# Designing an antibody Fv against TrmO

The target is the bacterial tRNA (N6-threonylcarbamoyladenosine(37)-N6)-methyltransferase TrmO.

Target sequence: MTNINFNPIGYIKSPFEKIEEIPPQSIYANDKKAIIEINQEYVDGLKGLDKLSHIIVLFYFNKSKDYSLITHTPWSKEKKGVFSTRSPRRPNAIGLSIVKLLKVTGNKVIIQGVDMLHGTPILDIKPYSKKLNP

Starting heavy and light chains, each numbered sequentially: VH: EVQLLESGGGLVQPGGSLRLSCAASGFTFKFWAMMWVRQAPGKGLEWVSSINTDGSQIFYADTVKGRFTISRDNSKNTLYLQMNSLRAEDTAVYYCARILNDYTFAGAYWGQGTLVTVSS VL: QSALTQPASVSGSPGQSITISCTGTSSDLGPGSYVSWYQQHPGKAPKLMIYDNYNHLSGVSNRFSGSKSGNTASLTISGLQAEDEADYYCSSLAGGNSLVFGTGTKVTVL

Computed backbone of the complex, before any changes:
């Protein structure tokens, strides 16, 4: 038995409704705010989150339906294995963003530095720390 | 709103030179890779050249290598195409386009185009 | 530089479905390649419709669908309407970091 299933813990409300408007690199999205709405059954998991300045958000590229293990991007002189890229066209289309935490209120996690489409499913949230993340 | 405005087209004799400009507005130009695509009258689309965000990587179609130079000035939000040793087959409408992202080589936003005619 | 092969023209009656093919070499359209589709009305710049084989750019009708199998990509237009009459181009990233376009297909609505 090797079937792995994820259930979203919530969904994002983001200012980006069009893929073409999302900056190509997350570091270019510094001023954009969004709200992660956490499903009520998981809200107790937010205890203590409000003490953090930054968090890691794991999300799913729900529009990605196919992948290639070897890929050629416009700017690479050589084909690369997909795990040497950040391409969403990967076997498990998991995305990772480090964002600034602004506020936690009820089931809402208010963040800044968002590079996700509105409605993107959120899989997990973890603390970010310079000491733990080199 | 995203706007791309090409200029600098015109009539030029074979062997001559011309410089095209593409003025960008409504977005942070330096975050986006850019390209030039041309279309001869009544013909299909032909990619000419692409340039990444800081100009460190540049690619050309074989048909223009050695004759054309793409460049960008991020302080002026402008993309350029210097065309030298022009030939009749370079006659086309030249479009400036913004590339969608780092993984997909596609033009998401396009200018209106500027016509270059190479004729005696 | 090679071009991707498309039929020169395809026609259909309003309400019908049509399919435009785009064929290339394995290096241009085989596994690991991703195709984009553009619509171009006369006198206008191209408009990106489909990227990454299947994905719609914002505001693109679900009547347009992309697929890819082997060395052939396809654009299907269902429920054909008068405004779909235009030229259509596929494109792919080729070797040497070149973008290659298809030869173009004129769609006529009868």
């Amino acid at each position: 038995m090797t079937n792995i299933n994820f259930n979203p813990i919530g969904y994002i409300k983001s200012p980006f409704e069009k893929i073409e408007e999302i900056p190509p690199q997350s570091i270019y999205a510094n001023d954009k705010k969004a709200i992660i709405e956490i499903n009520q059954e998981y809200v107790d998991g937010l205890k203590g989150l409000d003490k953090l300045s930054h968090i890691i958000v794991l999300f799913y590229f729900n529009k990605s339906k196919d992948y290639s293990l070897i890929t050629h991007t416009p700017w690479s002189k050589e084909k690369k294995g997909v795990f040497s890229t950040r391409s969403p066209r990967r076997p498990n289309a998991i995305g990772l963003s480090i964002v600034k935490l602004l506020k936690v209120t009820g089931n809402k996690v208010i963040i800044q530095g968002v590079d996700m489409l509105h409605g993107t499913p959120i899989l997990d949230i973890k603390p970010y720390s310079k000491k733990l993340n080199p | 709103e995203v706007q791309l405005l090409e200029s600098g087209g015109g009539l030029v004799q074979p062997g001559g030179s011309l410089r095209l400009s593409c003025a960008a507005s409504g977005f942070t130009f330096k975050f986006w890779a850019m390209m030039w695509v041309r279309q001869a009258p009544g013909k299909g689309l032909e990619w000419v050249s692409s340039i990444n965000t800081d100009g460190s990587q540049i690619f050309y179609a074989d048909t223009v290598k050695g004759r054309f130079t793409i460049s960008r000035d991020n302080s002026k939000n402008t993309l350029y195409l210097q065309m030298n040793s022009l030939r009749a087959e370079d006659t086309a409408v030249y479009y400036c386009a913004r590339i969608l992202n780092d993984y997909t080589f596609a033009g998401a936003y396009w200018g209106q185009g500027t016509l270059v005619t190479v004729s005696s | 530089q090679s071009a991707l092969t498309q039929p020169a023209s395809v026609s259909g009656s309003p309400g019908q479905s049509i399919t435009i093919s785009c064929t290339g070499t394995s290096s241009d359209l085989g596994p690991g390649s991703y195709v984009s589709w553009y619509q171009q009305h006369p006198g206008k710049a191209p408009k990106l419709m489909i990227y990454d084989n299947y994905n719609h750019l914002s505001g693109v009708s679900n009547r347009f669908s992309g697929s890819k199998s082997g060395n052939t990509a396809s654009l299907t237009i269902s429920g054909l309407q008068a405004e779909d009459e235009a030229d259509y181009y596929c494109s792919s990233l080729a070797g040497g970091n070149s973008l290659v376009f298809g030869t173009g297909t004129k769609v006529t609505v009868l």

Every structure and every shift in binding here comes from computation, not from experiment.

## 1. Heavy Thr53→Asn, light Gly95→Asp

What do heavy Thr53→Asn and light Gly95→Asp do to the starting design? They bring a predicted gain. In CDR-H2, Asn53 hydrogen-bonds to target Tyr28, where threonine had no steady partner. In CDR-L3, Asp95 rests against target His72, which glycine only grazed. Either mutation could be responsible, and this mutant becomes the reference, the design we build on and compare against.

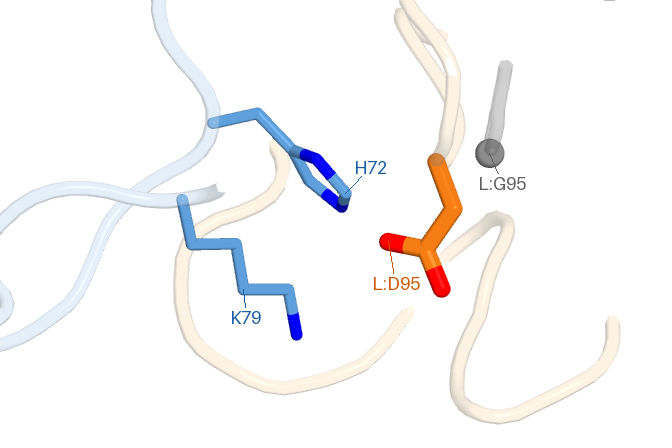
Light Gly95→Asp near target His72 and Lys79, with the old residue gray, the new one orange and the target blue. The close-ups each come from a single predicted structure, whose polar contacts are dashed; a bond that most other predictions lack is treated as absent in the text.

## 2. Heavy Tyr109→Asn, light Ser33→Thr

How about heavy Tyr109→Asn with light Ser33→Thr? The pair is expected to hurt, so the reference stays. Heavy Tyr109 lay against target Glu20, a contact the shorter asparagine drops. Light Ser33 hydrogen-bonded to target His72, and threonine loses that bond despite keeping a hydroxyl, perhaps because its methyl group changes the orientation.

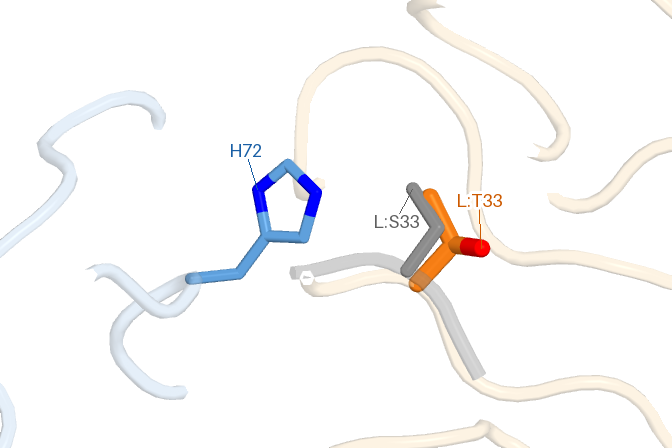
Light Ser33→Thr beside target His72.

## 3. Light Asn97→Ser

Does light Asn97→Ser make a difference? Predicted binding is essentially unchanged. In the current reference, this CDR-L3 asparagine only brushes the target loop around Trp75. Serine hydrogen-bonds to the backbone of target Trp75 and Ser76, yet the new bonds bring no clear advantage. Asparagine stays.

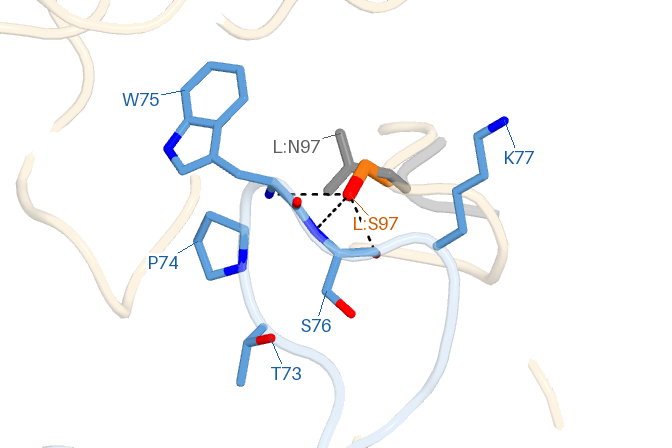
Light Asn97→Ser with target Thr73 through Lys77.

## 4. Light Tyr54→Ser

What follows from light Tyr54→Ser in CDR-L2? The mutant scores above the reference and replaces it. Tyrosine pressed against target Lys65 and Asp66 and bonded to their backbone, whereas serine bonds to Lys65 through its own backbone. Meanwhile, light Asn53 gains a hydrogen bond to target Asp66, and light Tyr34 meets target Tyr67. Removing the ring may let these neighbours settle better.

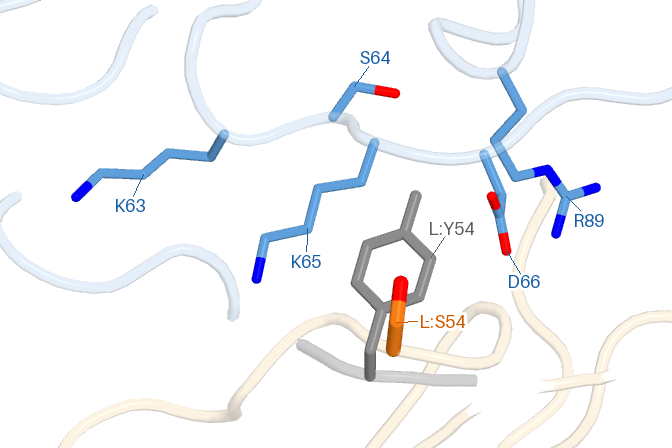
Light Tyr54→Ser with target Lys63 through Asp66 and Arg89.

## 5. Heavy Phe31→Tyr, light Gly32→Asp

Where do heavy Phe31→Tyr and light Gly32→Asp take us? They are predicted to stabilize the complex, and both are kept. Either ring at heavy 31 lies against target Tyr28. Light Asp32 trades glycine's backbone bonds with target Thr71 and His72 for a hydrogen bond to Ser68 and packing against Ile70. The contacts change more on the light chain, but that does not establish which mutation matters.

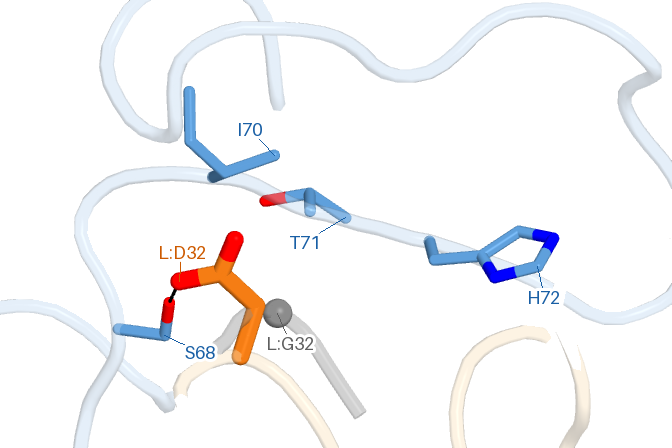
Light Gly32→Asp among target Ser68, Ile70, Thr71 and His72.

## 6. Light His56→Ser, light Leu93→Ile

What would you expect of light His56→Ser and light Leu93→Ile? The result is a predicted loss, and neither is kept. Serine gives up a glancing contact with target Lys65, while isoleucine covers target His72, Thr73 and Pro74 as leucine did. Light Asn97 loses its hydrogen bond to target His72, but light Asp32 gains a salt bridge to target Lys79, so the contacts offer no clear explanation.

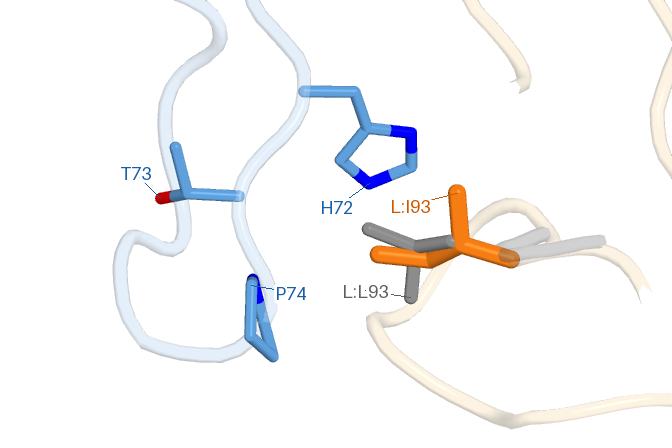
Light Leu93→Ile with target His72, Thr73 and Pro74.

## 7. Light Asp52→Thr, light Leu93→Ile

And if light Leu93→Ile comes with light Asp52→Thr instead? This mutant scores far below the reference and is dropped. Threonine still touches target Arg89 but cannot replace aspartate's salt bridge, and light Tyr34 loses its packing there too. The missing charge is a plausible cause, although light Ile93 also fares differently this time, merely skimming target His72.

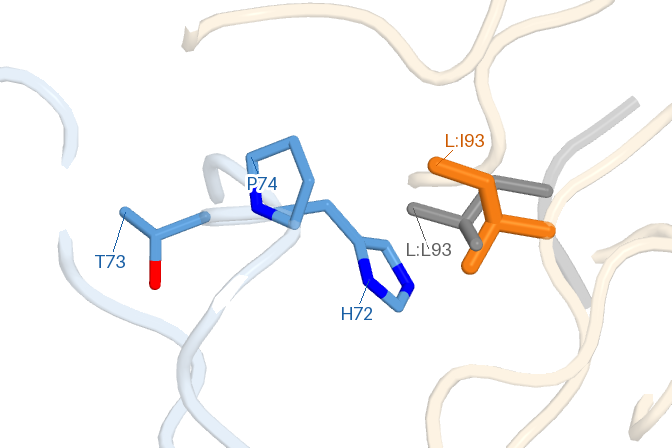
Light Leu93→Ile in this mutant, near target His72, Thr73 and Pro74.

## 8. Heavy Ala108→Val

How does heavy Ala108→Val in CDR-H3 fare? It scores about level with the reference, so alanine remains. Valine makes fuller contact with target Glu20, but light Ser58 loses its hydrogen bond to that same glutamate. The effects may cancel.

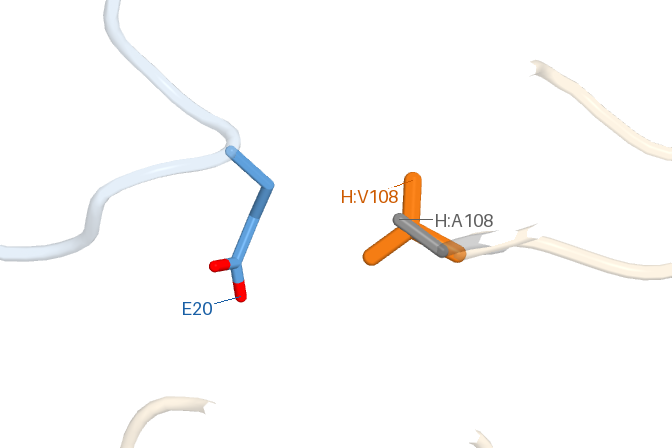
Heavy Ala108→Val beside target Glu20.

## 9. Heavy Ala33→Trp, light Asn97→Asp

What happens with heavy Ala33→Trp and light Asn97→Asp? By the model, the mutant is much less likely to bind, and it is set aside. Like alanine, heavy Trp33 contacts target Trp75, but heavy Asn52 and Ile99 lose that ring, suggesting that the bulk rearranges its pocket. Light Asn97, which by now hydrogen-bonds to target His72 and the backbone of Thr73, Pro74 and Ser76, gives way to an aspartate that hardly reaches the loop. Unlike an amide, a carboxylate cannot donate hydrogen bonds, which may be why.

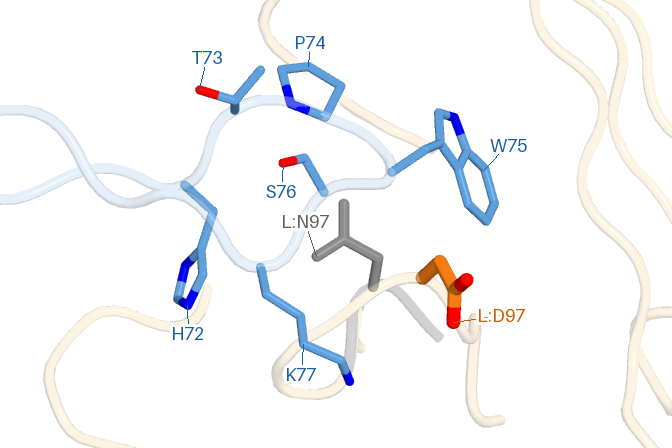
Light Asn97→Asp with target His72 through Lys77.

## 10. Heavy Ser50→Met, heavy Leu100→Ile

Which way do heavy Ser50→Met and heavy Leu100→Ile move things? They are predicted to destabilize the complex, and the reference holds. Each position keeps its target partner, Trp75 and Glu20 respectively. However, heavy Ile99 comes away from target Trp75 and heavy Tyr103 from target Pro88, so the longer methionine or the differently branched isoleucine may be nudging CDR-H3.

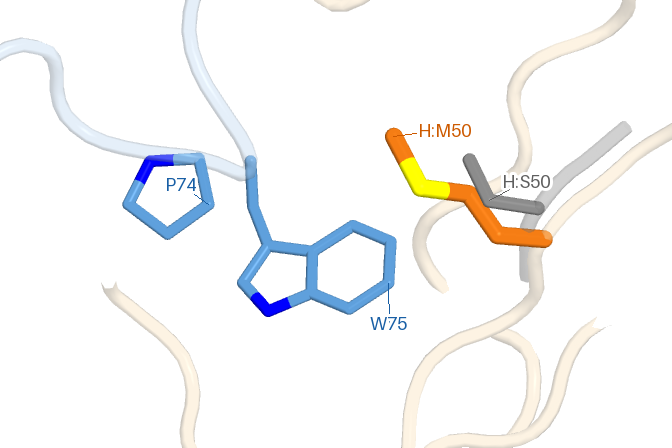
Heavy Ser50→Met near target Pro74 and Trp75.

## 11. Heavy Lys30→Arg, heavy Ala33→Gly

What of heavy Lys30→Arg and heavy Ala33→Gly, both in CDR-H1? Together they are expected to help, giving a new reference. Arginine just reaches target Tyr28, where lysine made no lasting contact. Glycine touches target Trp75 less than alanine did, but heavy Gln57 and Asp102 now close on that ring, Asp102 with a hydrogen bond. Removing the methyl may let the ring seat better, though arginine could contribute too.

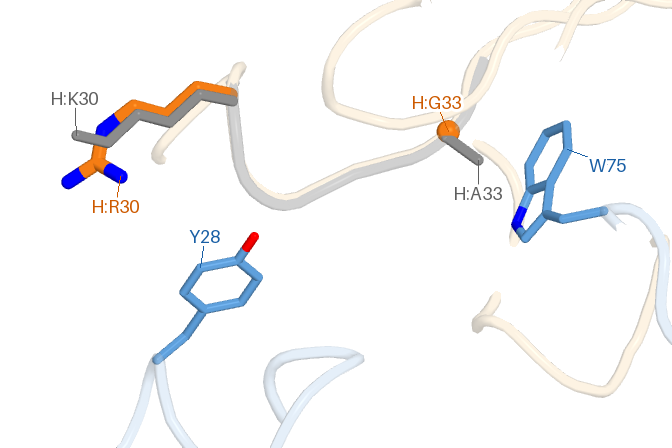
Heavy Ala33→Gly and Lys30→Arg with target Tyr28 and Trp75.

## 12. Heavy Thr104→Leu

How does CDR-H3 respond to heavy Thr104→Leu? The mutant scores below the reference, so threonine stays. Its hydroxyl can accept a hydrogen bond from target Arg89, whereas nonpolar leucine only grazes Arg89 and Pro74. The backbone bond from heavy Tyr103 to that arginine goes as well. With no second mutation involved, we can reasonably infer that a small polar residue suits this spot.

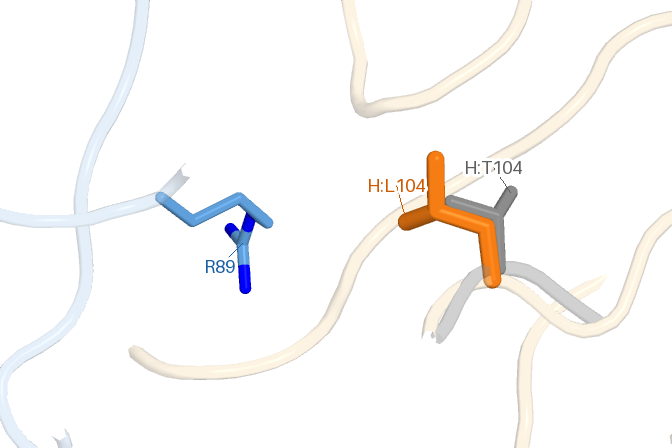
Heavy Thr104→Leu beside target Arg89.

## 13. Heavy Ser50→Gly, light Leu57→Gly

What if we make heavy Ser50→Gly and light Leu57→Gly? A large predicted loss follows, and both are discarded. Heavy Gly50 retains little of serine's contact with target Trp75, and light Gly57 none of leucine's with target Glu20. Lost packing and a looser backbone could matter at either site.

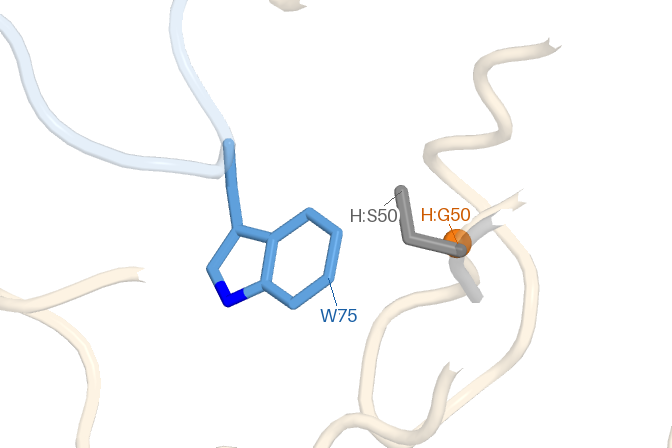
Heavy Ser50→Gly beside target Trp75.

## 14. Heavy Trp32→Tyr, light Ser54→Glu

How would you call heavy Trp32→Tyr with light Ser54→Glu? The combination is expected to hurt badly and is not carried forward. Tryptophan spanned target Glu21 through Pro24, while the smaller tyrosine covers only Pro24. Light Glu54 lies against target Lys65 but loses serine's backbone bond and brings negative charge close to target Asp66. Reduced coverage and repulsion are both plausible causes.

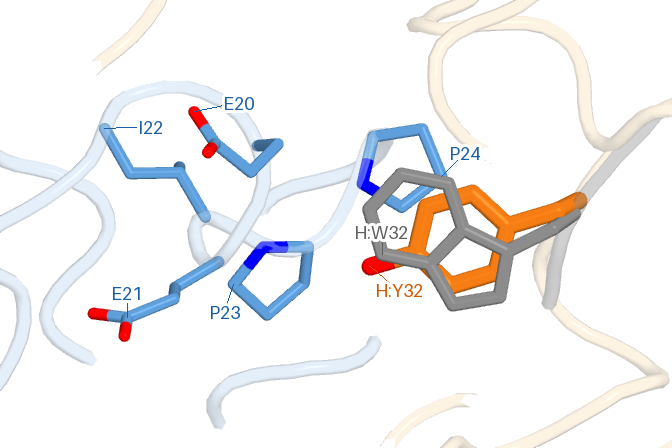
Heavy Trp32→Tyr with target Glu20 through Pro24.

## 15. Heavy Tyr31→Gln, heavy Phe59→Leu

What comes of heavy Tyr31→Gln and heavy Phe59→Leu? They are predicted to destabilize the complex severely, leaving the reference in place. Glutamine still meets target Tyr28 and adds a bond to its backbone. Leucine keeps target Trp75 but exchanges Lys77 for Pro74. Further off, heavy Asp102 releases target Trp75, and heavy Thr104 loses its bond to target Arg89. One or both aromatic rings may help hold the wider interface in position.

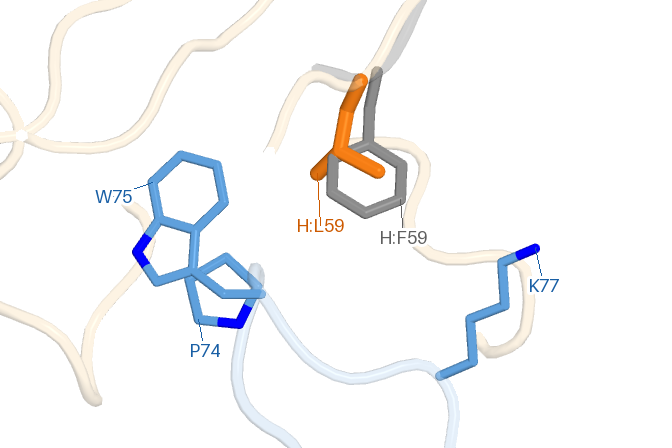
Heavy Phe59→Leu with target Pro74, Trp75 and Lys77.

## The resulting design

Mutant 11 is the best overall, with a large predicted gain over the start. It carries heavy Lys30→Arg, Phe31→Tyr, Ala33→Gly and Thr53→Asn, plus light Gly32→Asp, Tyr54→Ser and Gly95→Asp.

Final sequences: VH: EVQLLESGGGLVQPGGSLRLSCAASGFTFRYWGMMWVRQAPGKGLEWVSSINNDGSQIFYADTVKGRFTISRDNSKNTLYLQMNSLRAEDTAVYYCARILNDYTFAGAYWGQGTLVTVSS VL: QSALTQPASVSGSPGQSITISCTGTSSDLGPDSYVSWYQQHPGKAPKLMIYDNSNHLSGVSNRFSGSKSGNTASLTISGLQAEDEADYYCSSLADGNSLVFGTGTKVTVL

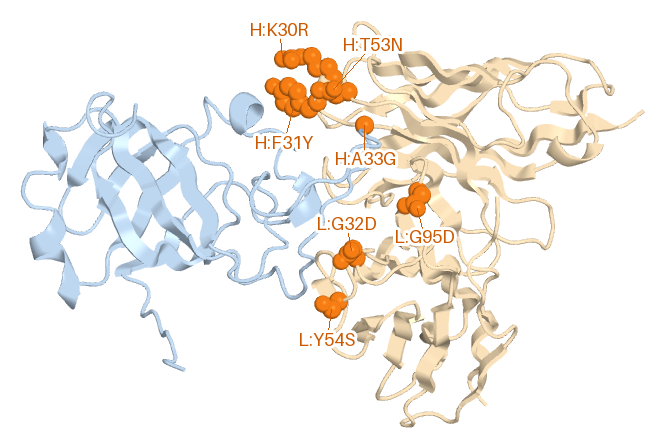
The final complex, with the target pale blue, the binder pale orange and the side chains that differ from the start as orange spheres.

## What does TrmO want from a binder?

The clearest evidence comes from single mutations. The predictions favor polar threonine over leucine at heavy 104, facing target Arg89, and small serine over tyrosine at light 54, beside target Lys65 and Asp66.

The other preferences rest mostly on paired mutations and are less certain. Around target Trp75, the predictions favor a roomy pocket, with glycine at heavy 33, serine at heavy 50 and an aromatic wall at heavy 59. Along the surrounding loop they favor a neutral hydrogen-bond donor at light 97, and they favor aspartates at light 52 and 32 for target Arg89 and Ser68. Across target Glu20 to Tyr28, they favor broad packing from aromatics at heavy 31, 32 and 109 and leucine at light 57, with a polar partner for Tyr28 at heavy 53.

They argue against crowding target Trp75, removing the polar partners of Arg89, placing an acid beside Asp66, and shrinking the side chains that cover Glu20 through Pro24.